# Side-chain variants of a minibinder against a bS18 acetyltransferase

Target sequence: MATVAAAPLIFSPINADNYDAVFRLQCACHSHPWSRGTFASCLTPPYFAWQLKGDEQLLGFYVGLQVLKEATLMDIGLAPSARGQGLSYLLLEHFFAQCRAKAMEEIWLEVRVSNQGAIHLYQKTGFELIETRKNYYPCAEGREDALIMRRLLAD

Starting binder sequence: LNLLEAAFKRFVRDIASRFDLSNPDREFWKNLRDTLWEEGREVFGLSEEDEDYFVEMAVGFMRRHYGLKVDNMALIVLRR

A model of the two together, with the target as the first chain:
């Protein structure tokens, strides 16, 4: 009986030489995506950005920002084929590990109030609601509120 | 780039106090970037290669601590 080994999941940095596929994924993940220039700007310090691949296929990414001892999760996304498989938790755990390796003490994020799935994910992984910023995000009806959430890195 | 945390916070607070952060437009971002860099390089003895890093840290601090709204337009102007 032949055994097929599962393809390894591999994290690697996103950089100026390899970002195009990740940029296109970012665009596909959002109704109001970043411009190419904006995305490329987030690939160097104080930003840090990582991609996740399996069997040479791009599965997901995240972009973080470090200011002093505080991190911000600027963006996170999964390819459609990668959704529903727990990979968002894997992306977040990798992000948390990077934040710890950089000696950060807390993580912040902003999320549309309508994105209940992401809010649930963040709450389950230790984020708590801190405040609401009114009319923060553009949407079809004008603007939408953002929830500001925080996770402490007490470890 | 190695910045003293307290000095950085005082610097950013001072700069932020000179701007109306409520409805930033393109002119706001250009002026904020120029002010942050021109004064920050003097205060912290920074070289030209530190500009983007320093400005991004300062704006990131203002975003987090002073509620400055940073959107695609802001990020484009901040990076020229």
């Amino acid at each position: 009986m032949a055994t097929v080994a599962a393809a390894p999941l591999i994290f690697s940095p996103i950089n100026a030489d390899n970002y195009d596929a990740v940029f296109r994924l970012q665009c596909a993940c959002h109704s109001h995506p970043w411009s190419r220039g904006t995305f490329a700007s987030c690939l160097t310090p104080p930003y840090f950005a990582w991609q996740l691949k399996g069997d040479e296929q791009l599965l997901g990414f995240y972009v973080g920002l470090q200011v002093l001892k505080e991190a911000t999760l600027m963006d996170i996304g999964l390819a459609p084929s990668a959704r529903g498989q727990g990979l968002s938790y894997l992306l977040l755990e990798h992000f948390f590990a990077q934040c710890r390796a950089k000696a950060m003490e807390e993580i912040w994020l902003e999320v549309r109030v309508s994105n209940q799935g992401a809010i649930h994910l963040y709450q389950k992984t230790g984020f708590e609601l801190i405040e609401t910023r009114k009319n923060y995000y553009p949407c079809a009806e004008g603007r939408e509120d953002a929830l500001i959430m925080r996770r402490l890195l007490a470890d | 780039l190695n910045l003293l945390e307290a000095a950085f916070k005082r610097f950013v607070r001072d700069i932020a106090s000179r701007f109306d952060l409520s409805n930033p437009d393109r002119e706001f971002w250009k002026n904020l970037r120029d002010t942050l860099w021109e004064e920050g390089r003097e205060v912290f003895g920074l070289s030209e290669e530190d500009e983007d890093y320093f400005v991004e840290m300062a704006v990131g601090f203002m975003r987090r601590h002073y509620g400055l709204k940073v959107d695609n337009m802001a990020l484009i102007v901040l990076r020229r």

The target is [ribosomal protein bS18]-alanine N-acetyltransferase from Alteromonadaceae, and the binder is a helical minibinder of 80 residues. On the target, the site takes in a helix carrying Thr38 and Ser41, a patch of rings at Pro45, Pro46 and Tyr47, the hydrophobic Val67 and Leu68, and a strand surface where Met74 and Trp108 mix with charged side chains. The binder's third helix covers much of this, with its first and fourth helices also making contact.

All structures and binding outcomes here come from computation, not measurement. Each trial mutates the working design, meaning the best one so far, and is compared with it.

## Trial 1: serine in place of Arg63

Arg63, on the binder's third helix, lies against target Met74 and forms a salt bridge with Glu110. Serine here is instructive because it severely impairs predicted binding. The variant has no reliable bound arrangement, and the cause could be lost charge, lost reach or both.

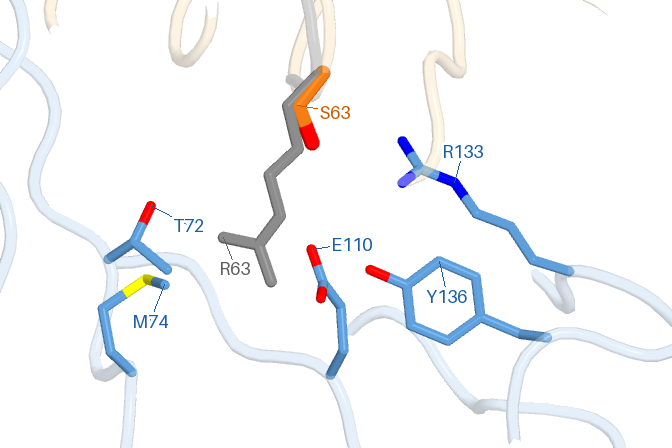
Serine (orange) in place of binder Arg63 (gray), overlaid on the earlier pose, with target residues including Met74 and Glu110 in blue. Here and below, any dashes link polar atoms that lie close in one sampled model; the description keeps to bonds found in a majority of the models.

## Trial 2: asparagine in place of Phe61

Binder Phe61, also on the third helix, rests on the target's Val67 and Leu68. For the asparagine variant, we'd expect binding to be far weaker than the working design's. No dependable complex emerges, probably because a small polar amide makes a poor cover for these hydrocarbon side chains.

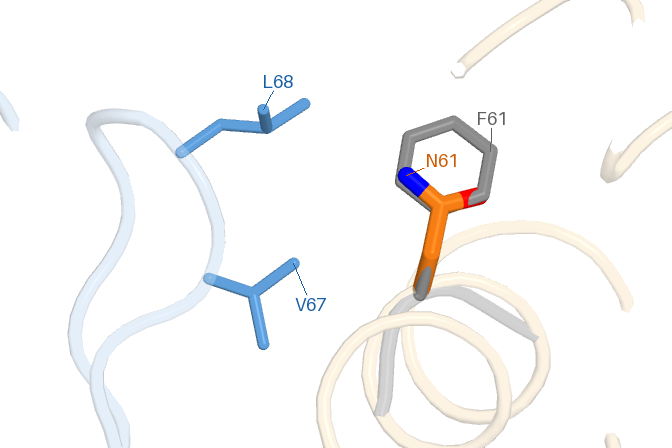
Asparagine in place of Phe61, overlaid on the earlier pose beside target Val67 and Leu68.

## Trial 3: tyrosine in place of Leu75

Leu75 sits on the binder's fourth helix, against target Thr38. In silico, tyrosine should lower affinity sharply. The binder's placement becomes uncertain, and one plausible reading is that a long, rigid ring cannot fit where leucine does.

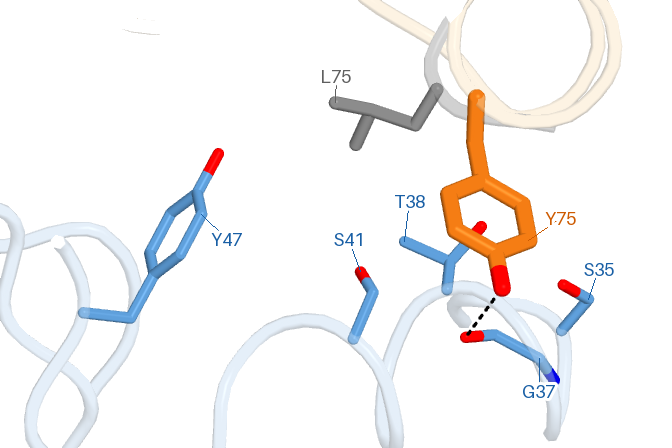
Tyrosine in place of Leu75, with target Ser35, Gly37, Thr38, Ser41 and Tyr47.

## Trial 4: methionine in place of Arg63

This mutation gives the binder a long, uncharged side chain where arginine meets target Met74 and Glu110. With it, the complex is predicted to form about as readily, so the working design keeps arginine. Methionine only grazes the target's Leu65, Thr72, Met74, Glu110 and Arg133. The salt bridge therefore seems dispensable if a long, nonpolar chain occupies the space.

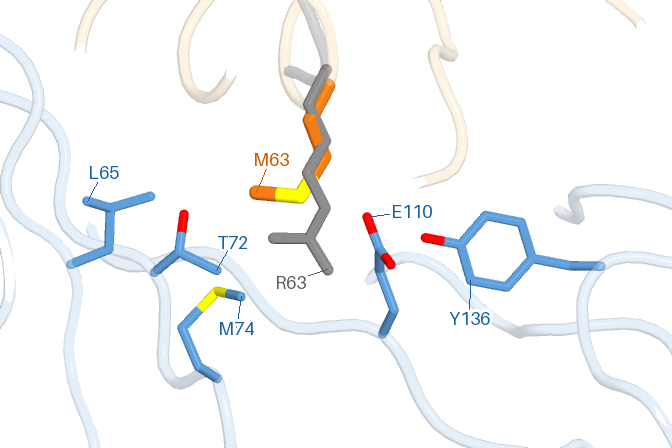
Methionine in place of Arg63, with target Leu65, Thr72, Met74, Glu110 and Tyr136.

## Trial 5: tyrosine in place of Lys9

Lys9, on the binder's first helix, leans on target Leu68. The computed verdict on tyrosine is strongly unfavorable. There is no trustworthy complex to inspect, but lysine's flexible stem may mold around the leucine in a way that a bulky ring cannot.

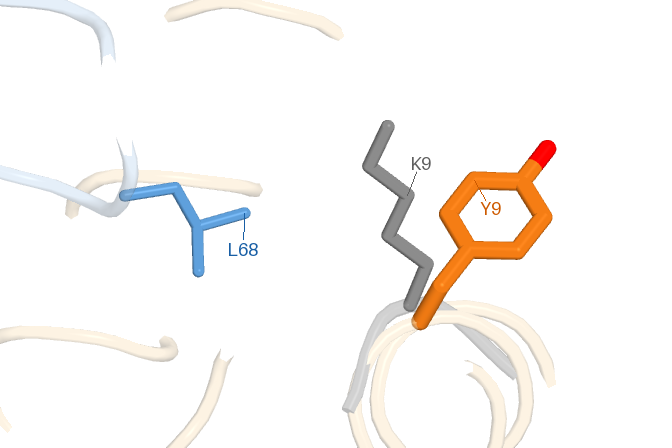
Tyrosine in place of Lys9, superimposed on the earlier pose next to target Leu68.

## Trial 6: phenylalanine in place of Asp52

Asp52, on the binder's third helix, makes no lasting contact with the target. Phenylalanine deserves a look because it improves predicted binding, and it joins the working design. The ring settles against target Ser41, Pro46 and Tyr47, while binder Arg79 gains a hydrogen bond to the backbone of target Thr38. Aromatic rings pack well with proline and tyrosine, so newly buried surface is the likely benefit.

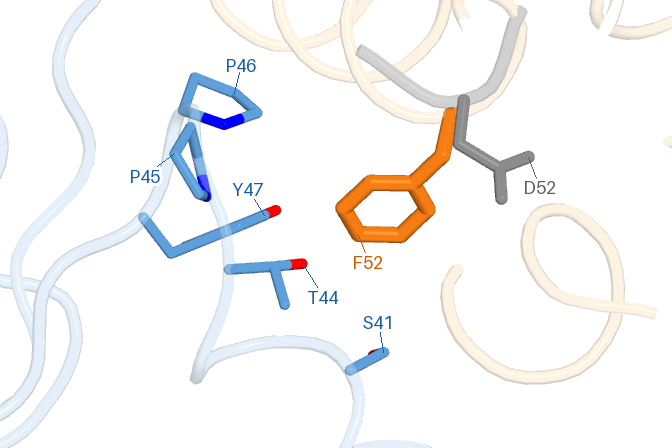
Phenylalanine in place of Asp52, with target residues including Ser41, Pro46 and Tyr47.

## Trial 7: glutamine in place of Phe61

Glutamine, one carbon longer than asparagine, now replaces the binder ring that covers target Val67 and Leu68. We'd expect this variant to bind much more weakly than the working design. Again the binder cannot be placed reliably. Both amides fare badly, which suggests that the position needs hydrophobic bulk.

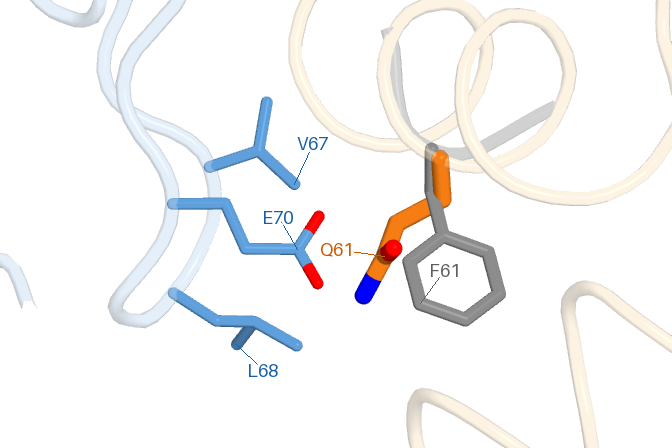
Glutamine in place of Phe61, overlaid on the earlier pose with target Val67, Leu68 and Glu70.

## Trial 8: glycine in place of Phe52

Glycine removes the binder side chain that touches target Ser41, Pro46 and Tyr47. By calculation, this should lower affinity, so Phe52 stays. Gly52 has no persistent contact, and binder Arg79 loses hydrogen bonds to the target's Ser41, Tyr47 and Thr38 backbone. This supports a role for the ring itself, although glycine may also loosen the helix.

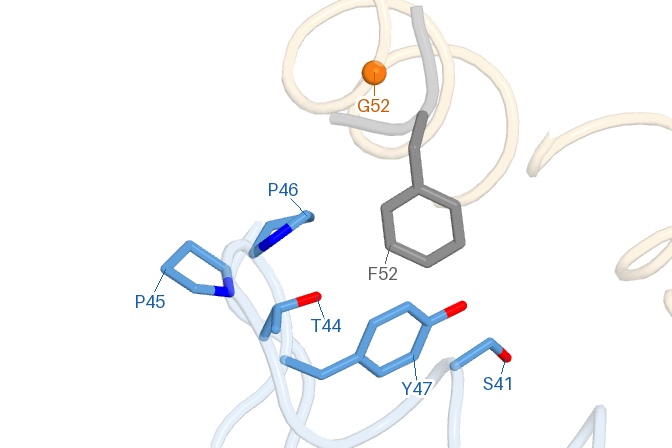
Glycine in place of Phe52, with target Ser41, Thr44, Pro45, Pro46 and Tyr47.

## Trial 9: lysine in place of Arg64

Arg64, on the binder's third helix, lies against target Trp108, close to the like charge of Arg133. If the binder takes lysine here, the complex is predicted to form far less readily. No convincing bound structure results. Since the charge is unchanged, shape probably matters: arginine's flat guanidinium group can stack on tryptophan as lysine's amine cannot.

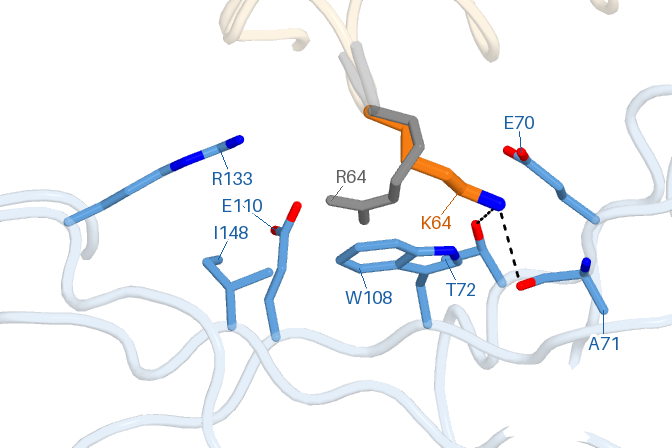
Lysine in place of Arg64, with target residues including Trp108, Glu110 and Arg133.

## Trial 10: leucine in place of Asn72

Asn72, on the binder's fourth helix, hydrogen-bonds to the backbone of target His32 and Pro33. Leucine has essentially no effect on modelled binding and is not carried forward. It makes no consistent contact, so the lost bonds appear to add little, perhaps because water can satisfy that backbone equally well.

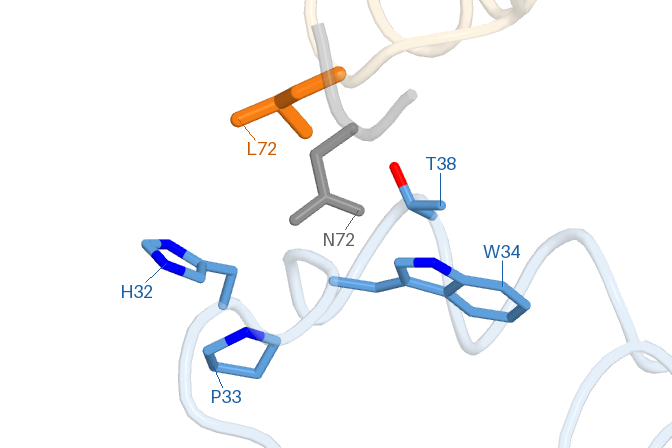
Leucine in place of Asn72, with target His32, Pro33, Trp34 and Thr38.

## Trial 11: glutamine in place of Arg63

Here a neutral, polar side chain replaces the binder arginine that reaches target Met74 and Glu110. In silico, affinity should drop. Glutamine merely brushes target Met74, Glu110, Arg133 and Tyr136, and binder Arg79 loses its bond to the target's Thr38 backbone. It may suffer from offering neither arginine's charge nor methionine's hydrophobicity, though methionine is tested in an earlier background.

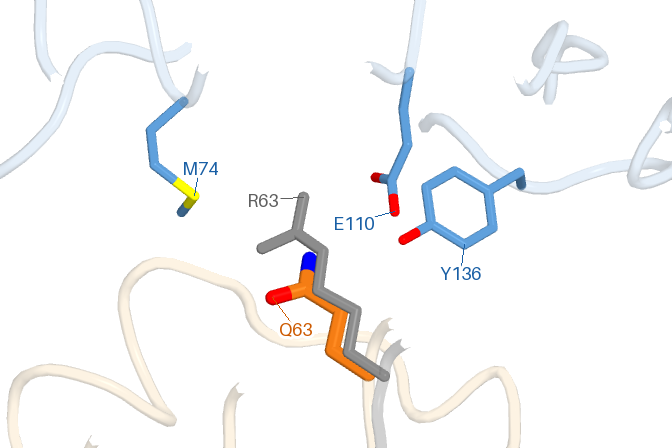
Glutamine in place of Arg63, with target Met74, Glu110 and Tyr136.

## Trial 12: aspartate in place of Leu4

Leu4 lies in a loop near the binder's N-terminus and has no regular partner on the target. With aspartate, we'd expect stronger binding, and the mutation is kept. Asp4 has no such partner either, so contacts do not explain the gain. It might stabilize the start of the first helix, where negative charge is often welcome.

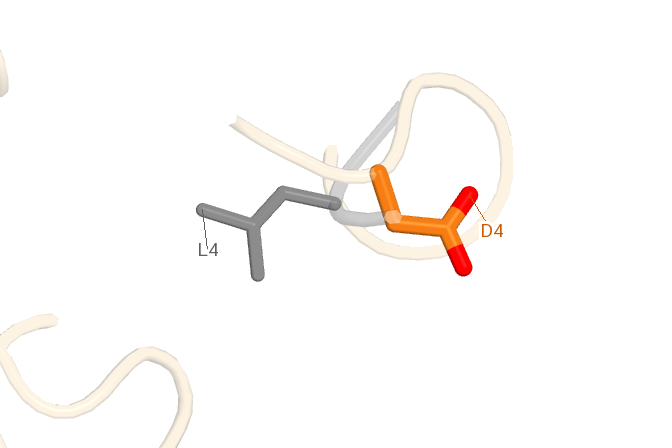
Aspartate in place of Leu4, with no target residue near enough to draw.

## Trial 13: serine in place of Arg63, alongside Asp4 and Phe52

In the current working design, Arg63 still engages target Met74 and Glu110. Shortening it to serine is computed to lower affinity, though less drastically than in the first trial. Ser63 makes only glancing contact with target Arg133, consistent with a need for reach. The intervening mutations may cushion the loss.

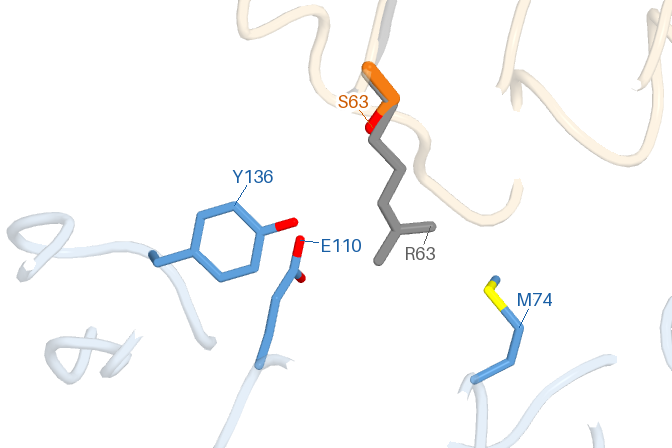
Serine in place of Arg63, with target Met74, Glu110 and Tyr136.

## Trial 14: glutamate in place of Ile76

Ile76, on the binder's fourth helix, has no sustained contact with the target. If it becomes glutamate, the complex is expected to form more readily, and the working design adopts it. Glu76 hydrogen-bonds to target Ser35 and Thr38, a polar spot that probably suits a carboxylate better than a hydrocarbon.

Nearby, binder Leu75 picks up target Trp34, and binder Asn72 bonds to the target's His32 backbone, a contact that varies between models. Binder Arg79 now rests on target Gly37 and gives up its hydrogen bond to Tyr47.

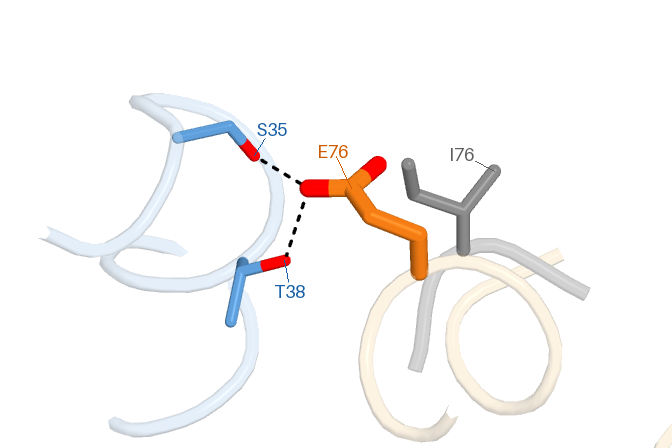
Glutamate in place of Ile76, with target Ser35 and Thr38.

## Trial 15: histidine in place of Glu56

Glu56, on the binder's third helix, sits against target Pro46 and Tyr47 and hydrogen-bonds to the latter. The prediction for histidine is favorable, so it is carried forward. His56 keeps the same contacts, while binder Arg80 gains a hydrogen bond to target Thr44. An imidazole may fit this ring-rich patch better while avoiding the cost of partly burying a charge.

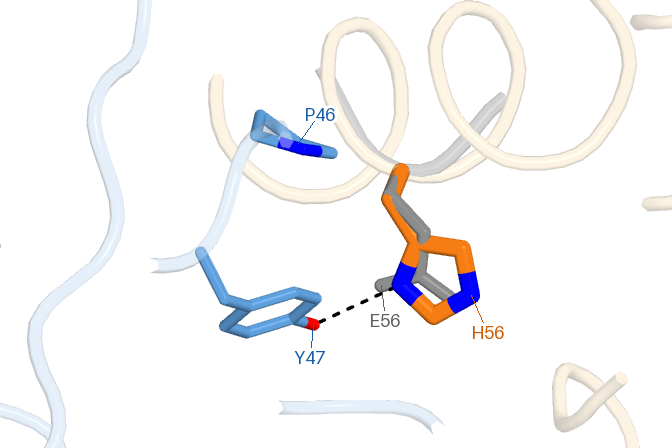
Histidine in place of Glu56, with target Pro46 and Tyr47.

## Trial 16: lysine in place of Arg41

Arg41, on the binder's second helix, does not consistently touch the target. The point to note about lysine is that it leaves predicted binding about where it is, so arginine stays. Lys41 makes no lasting contact either, and a charge-preserving swap outside the interface presumably disturbs little.

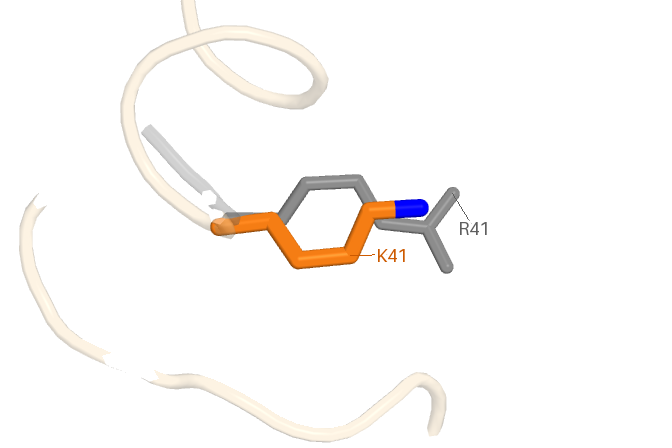
Lysine in place of binder Arg41, with no target residue close enough to show.

## The best design and what this target wants

The top-ranked design combines aspartate in place of Leu4, phenylalanine in place of Asp52, histidine in place of Glu56 and glutamate in place of Ile76. Its predicted binding is far better than the starting binder's, and its interface is modelled with confidence.

Final binder sequence: LNLDEAAFKRFVRDIASRFDLSNPDREFWKNLRDTLWEEGREVFGLSEEDEFYFVHMAVGFMRRHYGLKVDNMALEVLRR

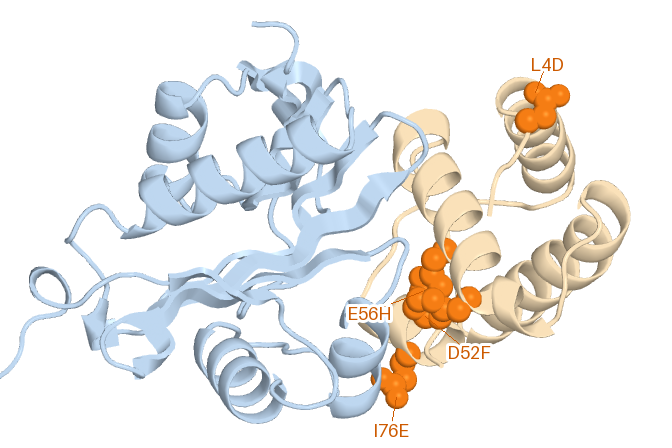
The whole final complex, with the target pale blue, the binder pale orange and the side chains that differ from the start as orange spheres.

The predictions favor an interface carried mainly by the binder's third helix. That means rings at positions 52 and 56 against target Pro46 and Tyr47, a large hydrophobic residue at 61 over target Val67 and Leu68, and arginine at 64 against target Trp108. Binder position 63 prefers a long side chain pointing toward target Met74 and Glu110, with arginine and methionine performing similarly.

On the flanks, the predictions favor binder Lys9 beside target Leu68, binder Leu75 against target Trp34 and Thr38, and a carboxylate at 76 for target Ser35 and Thr38. Binder Asp4 helps without a direct contact, while the swaps tried at 41 and 72 make little difference.

In the binder, the models argue against polar amides at 61, serine or glutamine at 63, lysine at 64, tyrosine at 9 or 75, and removing the ring at 52.